The binder covers a helical surface on the P-II family nitrogen regulator of Kiloniella laminariae, where a nonpolar patch lies among glutamines and charged, mostly acidic, side chains. All structures and binding effects described here are computed predictions, not experimental findings.

Target sequence: MSDKKQPKLVVIITESVIETTLLTDLEVLGVKGFTISDVRGRGHRGTRAGEWGIDGNIRIEIVCGESLSDQILAFLEQKYYDNYAMITYCSDVSVIRPEKFLG

The binder is a nanobody (VHH), and it starts as: QVQLQESGGGLVQPGGSLRLSCAASGSFFINLIAGWYRQTPGNQRELVATITDDGITFYADSLKGRFTISRENAENTVYLQMNSLKPEDTAIYYCKYAIKSRSGRASSYWGQGTQVTVSS

This is the structural model for those sequences.
């Protein structure tokens, strides 16, 4: 089977102030379901990523197919990464009844 | 290696129109998303518009309605139609492509930029 059958977990950790705008954009991209939580943490201190405060952050989790996961990551880099503190990563996951997530 | 070439910039009077083109050359597997940015001296590059490989578009809020992004996948070319141009649109315009190779590696590539100048 093609790697298009592999479910992905996309995790986005960013500033809570952009929650509404970000979720709207993700729905336009085709994200149908997500889990969001309030989180605390300390950000990266590198030259390209800003440090953001311990409070006022959200974590968004999206289970989806590889094609949508690739588009999400590329979209975030184009629209969000230059203007907001954001960490995004993607991993392979196993889910029950995966056909509902793979499109 | 992927290389991007912007064209279509130039001098135009206020109210005028320009169409920018960005042609990609090189070997790649999937063109995930493309976009246009602009930059004025002393400022950070700002996103103007993006377009996914299946045609979904996003625009900067301040520019919505005057600019239209489109793509021609058979020619690996992305366009920016700019209408009703204003002096504040004067900037260097850059295209950016996000590409996924056959190995699954994603990379972003920038063009060299094309100057757009709007003056009476």
């Amino acid at each position: 089977m093609s790697d298009k059958k592999q479910p992905k977990l996309v995790v986005i950790i960013t500033e809570s102030v952009i929650e509404t705008t970000l979720l709207t954009d993700l729905e336009v991209l085709g994200v149908k379901g997500f889990t969001i939580s309030d989180v605390r943490g300390r950000g990266h201190r590198g030259t390209r990523a800003g440090e953001w405060g311990i409070d006022g952050n959200i974590r968004i989790e999206i289970v989806c197919g590889e094609s949508l996961s690739d588009q999400i990551l590329a979209f975030l880099e184009q629209k969000y990464y230059d203007n907001y503190a954001m960490i995004t990563y993607c991993s392979d996951v196993s889910v029950i009844r995966p056909e509902k997530f793979l499109g | 290696q992927v290389q991007l070439q912007e064209s279509g910039g130039g001098l135009v009077q206020p109210g005028g129109s320009l169409r920018l083109s960005c042609a990609a050359s090189g070997s790649f597997f999937i063109n995930l998303i493309a976009g246009w940015y602009r930059q004025t001296p002393g400022n950070q590059r700002e996103l103007v518009a993006t377009i996914t490989d299946d045609g979904i578009t996003f625009y900067a809020d301040s520019l919505k309605g005057r600019f239209t992004i489109s793509r021609e996948n058979a020619e690996n070319t992305v366009y920016l139609q700019m209408n009703s141009l204003k002096p504040e649109d004067t900037a260097i315009y850059y295209c950016k492509y996000a590409i996924k190779s056959r190995s699954g590696r994603a990379s972003s590539y920038w063009g060299q930029g094309t100057q757009v100048t709007v003056s009476s």

Residues are numbered sequentially along each chain, not by an antibody scheme. Each variant is compared with the parent sequence, the best design up to that point.

## Ser108Ala

Ser108, in the binder's CDR3, hydrogen-bonds to the target's Glu77. Does the Ser108Ala variant gain or lose affinity relative to the parent sequence?

It is predicted to lose affinity, and has no reliable bound pose. Alanine lacks a hydroxyl, so the missing hydrogen bond is the likely cost.

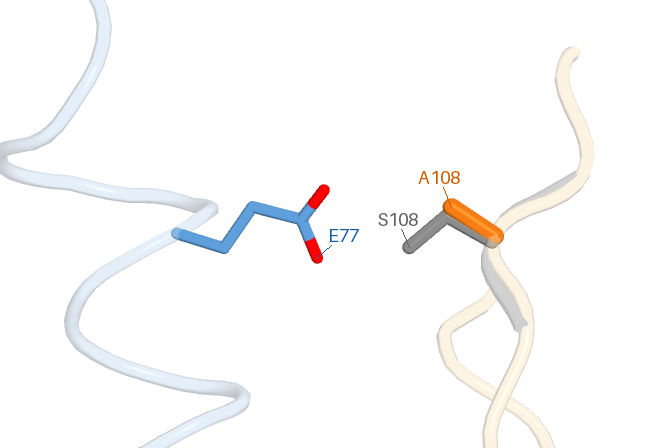
Ser108Ala overlaid on the parent pose near Glu77, with the old side chain gray, the new one orange and target residues blue. Only one of the repeated predictions is pictured each time, with dashes for its possible hydrogen bonds; only those that persist from model to model count as bonds in the text.

## Leu32Glu

Leu32 in CDR1 rests against the target's Asp70 and Ala74. Does Leu32Glu bind more tightly than the parent sequence?

No, predicted binding is weaker. The variant's placement is uncertain, but a carboxylate would probably be repelled by Asp70 and make a poor partner for Ala74's methyl group.

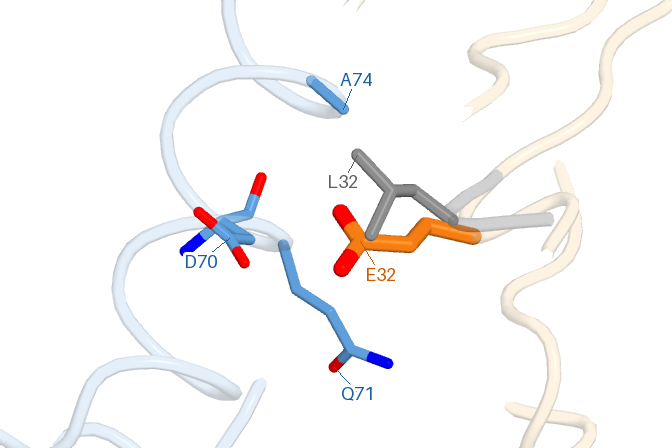
Leu32Glu on the parent pose, with target Asp70, Gln71 and Ala74.

## Gly35Asp

Gly35 in CDR1 only grazes the target's Gln78. Does Gly35Asp leave binding unchanged?

No, computed binding goes down, and no clear pose emerges. There may be too little room here for a charged side chain.

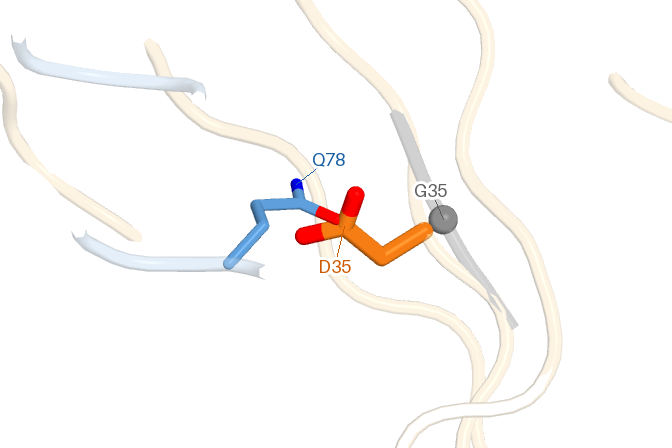
Gly35Asp on the parent pose, beside target Gln78.

## Phe58Gly

Phe58 in CDR2 lies across the target's Asp25, Val28, Leu29 and Phe75. Is affinity gained or lost with Phe58Gly?

Predicted affinity is lost. No dependable pose is available, but removing the side chain presumably leaves this largely hydrophobic patch uncovered.

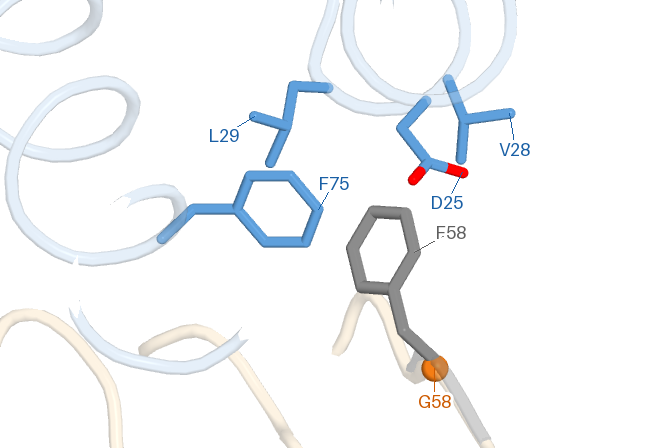
Phe58Gly on the parent pose, with target Asp25, Val28, Leu29 and Phe75.

## Leu32Ala

Leu32Ala shortens the CDR1 side chain that meets the target's Asp70 and Ala74. Does this variant hold the target more tightly?

No, modelled binding is weaker, with the contacts unresolved. Alanine adds no charge, which suggests that leucine's reach and shape matter in themselves.

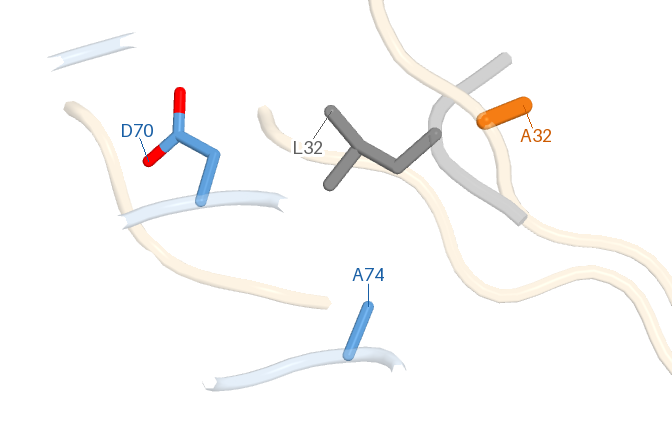
Leu32Ala on the parent pose, near target Asp70 and Ala74.

## Lys96Asp

Lys96 in CDR3 makes only glancing contact with the target's Glu77 and Gln78. Does binding stay the same with Lys96Asp?

No, it is predicted to fall. The pose is uncertain, but reversing the charge near Glu77 plausibly turns attraction into repulsion.

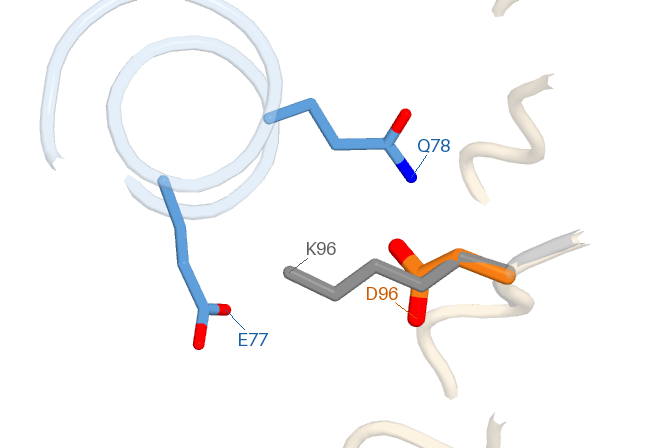
Lys96Asp on the parent pose, near target Glu77 and Gln78.

## Ala34His

Ala34 in CDR1 just brushes the target's Gln78. Does Ala34His raise or lower affinity?

It lowers predicted affinity, and the binder finds no convincing placement. An imidazole ring may be too bulky for a space that holds a methyl group.

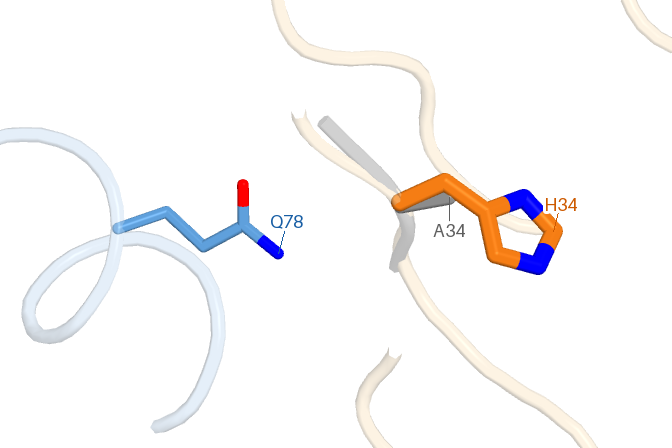
Ala34His on the parent pose, beside target Gln78.

## Ala98Thr

Ala98 in CDR3 scarcely reaches the target's Ala74. Does Ala98Thr bind more tightly than the parent, which is still the starting sequence?

Yes, it is predicted to bind more tightly, and it becomes the parent sequence. Thr98 sits against Ala74 and hydrogen-bonds to the target's Gln78. With both a methyl and a hydroxyl, threonine seems well suited to a spot where nonpolar and polar groups adjoin.

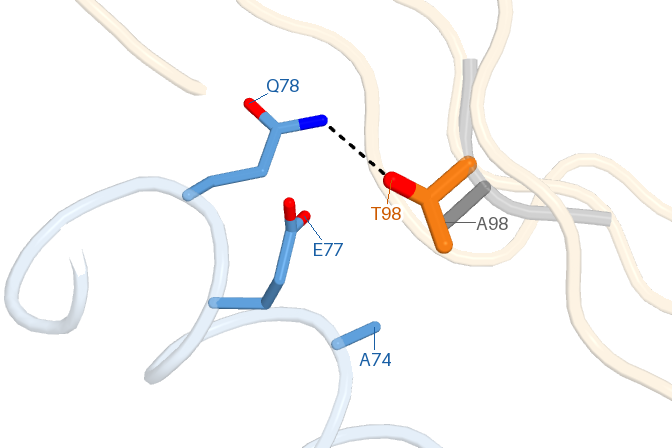
Ala98Thr with target Ala74, Glu77 and Gln78.

## Thr50Asp

Thr50 in CDR2 leans on the target's Gln78. Is binding unaffected by Thr50Asp?

No, predicted binding drops sharply, leaving no trustworthy pose. Aspartate is costly to strip of water, and it may be partly buried here with no charge to balance it.

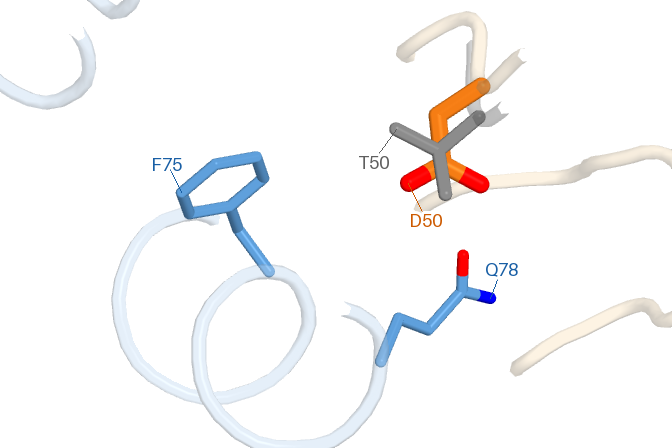
Thr50Asp with target Phe75 and Gln78.

## Ile56Phe

Ile56 in CDR2 contacts the target's Val28 and Leu29. Does the Ile56Phe variant gain or lose affinity?

It loses a great deal of predicted affinity, and its contacts cannot be assigned. Both residues are hydrophobic, so shape is the likely problem: a broad, rigid ring may not fit where a branched chain does.

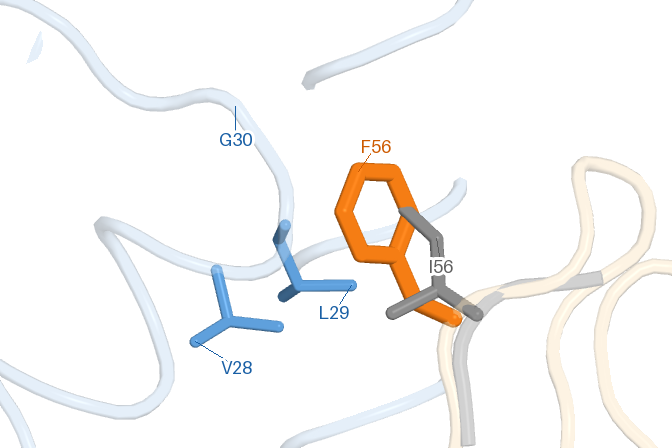
Ile56Phe on the parent pose, with target Val28, Leu29 and Gly30.

## Ile33Val

Ile33 in CDR1 nestles against the target's Ala74, Phe75 and Gln78, and its backbone hydrogen-bonds to Gln78. Does Ile33Val give tighter binding?

Yes, modelled binding is tighter, and the mutation joins Ala98Thr in the parent sequence. Val33 keeps the same contacts. Elsewhere, hydrogen bonds appear from binder Asp54 to target Gln71, from the backbone of binder Lys96 to Gln78, and from binder Thr98 to target Glu77, while binder Thr50 no longer rests on Gln78. The smaller side chain may let the surrounding loops settle into a better fit.

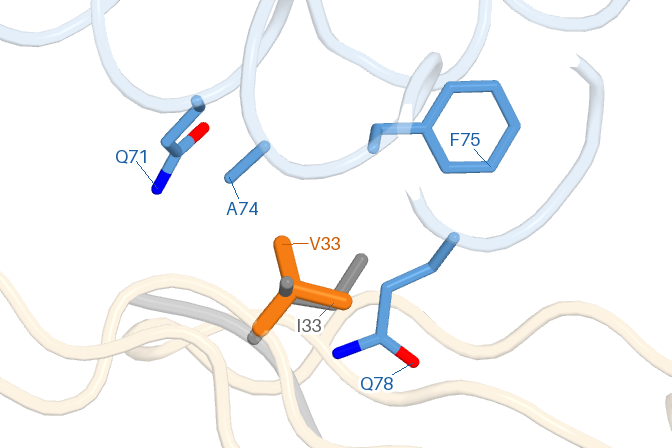
Ile33Val with target Gln71, Ala74, Phe75 and Gln78.

## Phe58Ile

Phe58Ile replaces the CDR2 ring that covers the target's Asp25, Val28, Leu29 and Phe75. Does it leave binding unchanged?

No, predicted binding goes up, and the mutation is carried forward. Ile58 touches the same residues, so the contacts alone do not explain the gain. Taken with the glycine variant, it suggests that the patch needs hydrophobic bulk but not an aromatic ring.

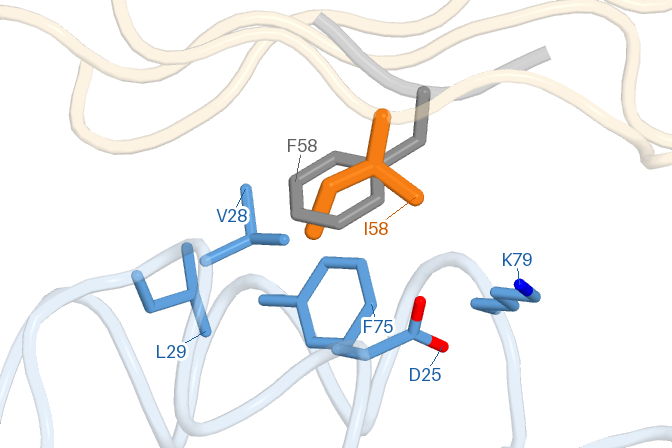
Phe58Ile with target Asp25, Val28, Leu29, Phe75 and Lys79.

## Tyr59Phe

Tyr59 in CDR2 has no consistent contact with the target. Does affinity rise or fall with Tyr59Phe?

Neither: predicted affinity is about the same, and the parent sequence keeps tyrosine. Phe59 only skims the target's Lys79, and the missing hydroxyl apparently contributes little to the interface.

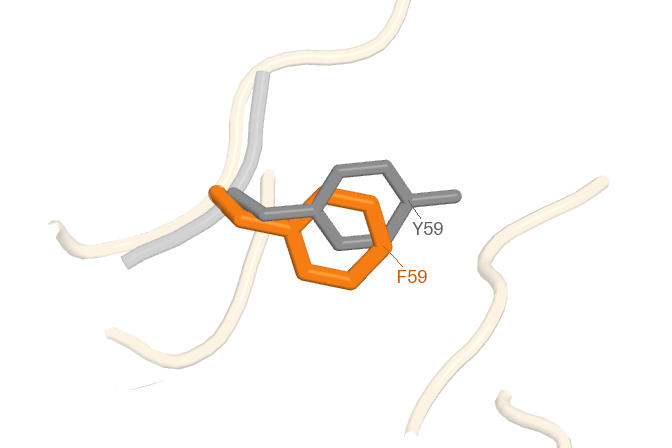
Tyr59Phe, with no target residue close enough to be drawn.

## Leu32Phe

Leu32Phe puts a ring in place of the CDR1 leucine lying against the target's Asp70 and Ala74. Is this variant a tighter binder than the parent sequence?

No, computed binding is much weaker, with no settled pose. Since glutamate and alanine also fare worse, the site appears to favor a nonpolar side chain of about leucine's size.

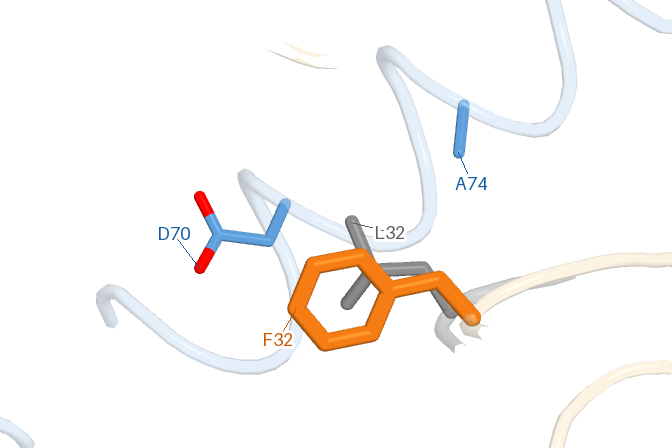
Leu32Phe with target Asp70 and Ala74.

## Ala34Leu

Ala34Leu enlarges a CDR1 residue that only lightly touches the target's Gln78. Does binding hold steady?

No, it is predicted to fall steeply. Leu34 still has only marginal contact with Gln78, so the contacts do not account for the loss. As with histidine, the extra bulk may disturb neighboring binder residues.

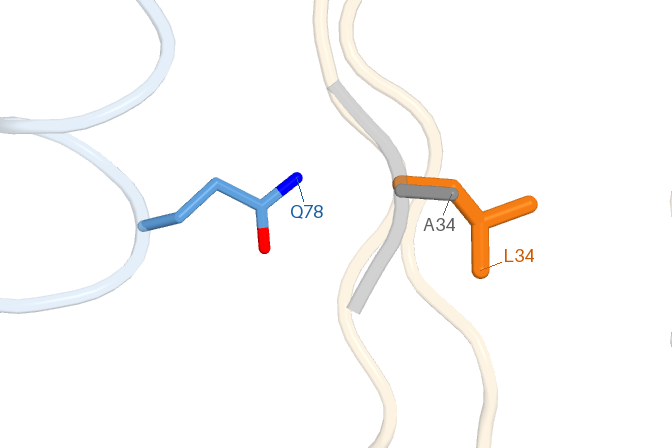
Ala34Leu beside target Gln78.

## Ala106Phe

Ala106 in CDR3 makes no lasting contact with the target. Does Ala106Phe gain or lose affinity relative to the parent sequence?

It gains predicted affinity, and the mutation is kept. Phe106 lies against the target's Asp70, Leu73 and Ala74. The ring probably spans a gap that alanine cannot, burying more of the helix surface.

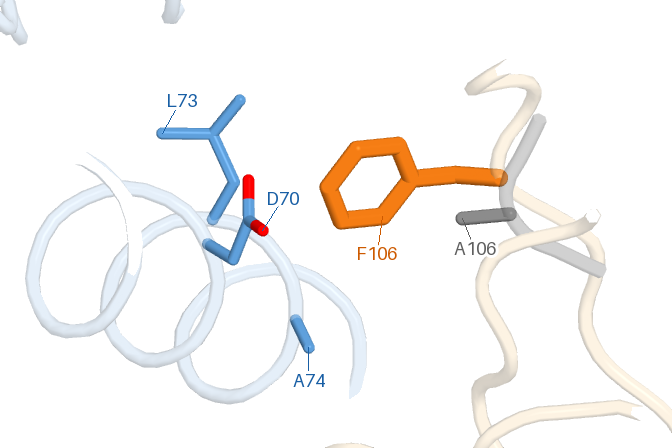
Ala106Phe with target Asp70, Leu73 and Ala74.

## What the target asks of a binder

The best design combines Ile33Val, Phe58Ile, Ala98Thr and Ala106Phe. It is predicted to bind far better than the starting sequence, and its interface is modelled with confidence.

Final sequence: QVQLQESGGGLVQPGGSLRLSCAASGSFFINLVAGWYRQTPGNQRELVATITDDGITIYADSLKGRFTISRENAENTVYLQMNSLKPEDTAIYYCKYTIKSRSGRFSSYWGQGTQVTVSS

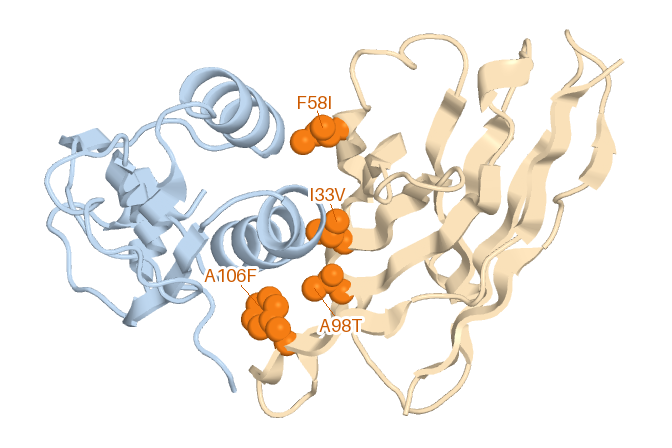
The whole final complex, with the target pale blue, the binder pale orange and the side chains that differ from the start as orange spheres.

The predictions favor closely fitted hydrophobic side chains over two neighboring areas. Binder Leu32, Val33 and Phe106 gather around target Ala74, while binder Ile56 and Ile58 cover target Val28 and Leu29. Branched aliphatic residues do best among those tried at binder positions 32, 33, 56 and 58, whereas a ring helps at 106, where it makes new contact.

Polar partners complete the modelled interface. Target Gln78 hydrogen-bonds with binder Tyr37 and Thr98 and with the backbones of Val33 and Lys96, and target Gln71 pairs with binder Asp53 and Asp54. The target's acids are met by hydroxyls and lysines: Glu77 by binder Thr98, Ser108 and Lys96, and Glu66 and Asp70 by binder Lys100.

On the binder, the predictions argue against acidic residues at 32, 35, 50 and 96, bulky side chains at 34, and phenylalanine at 32 or 56. They also disfavor cutting 32 or 58 down to a tiny residue, or removing the hydroxyl at 108.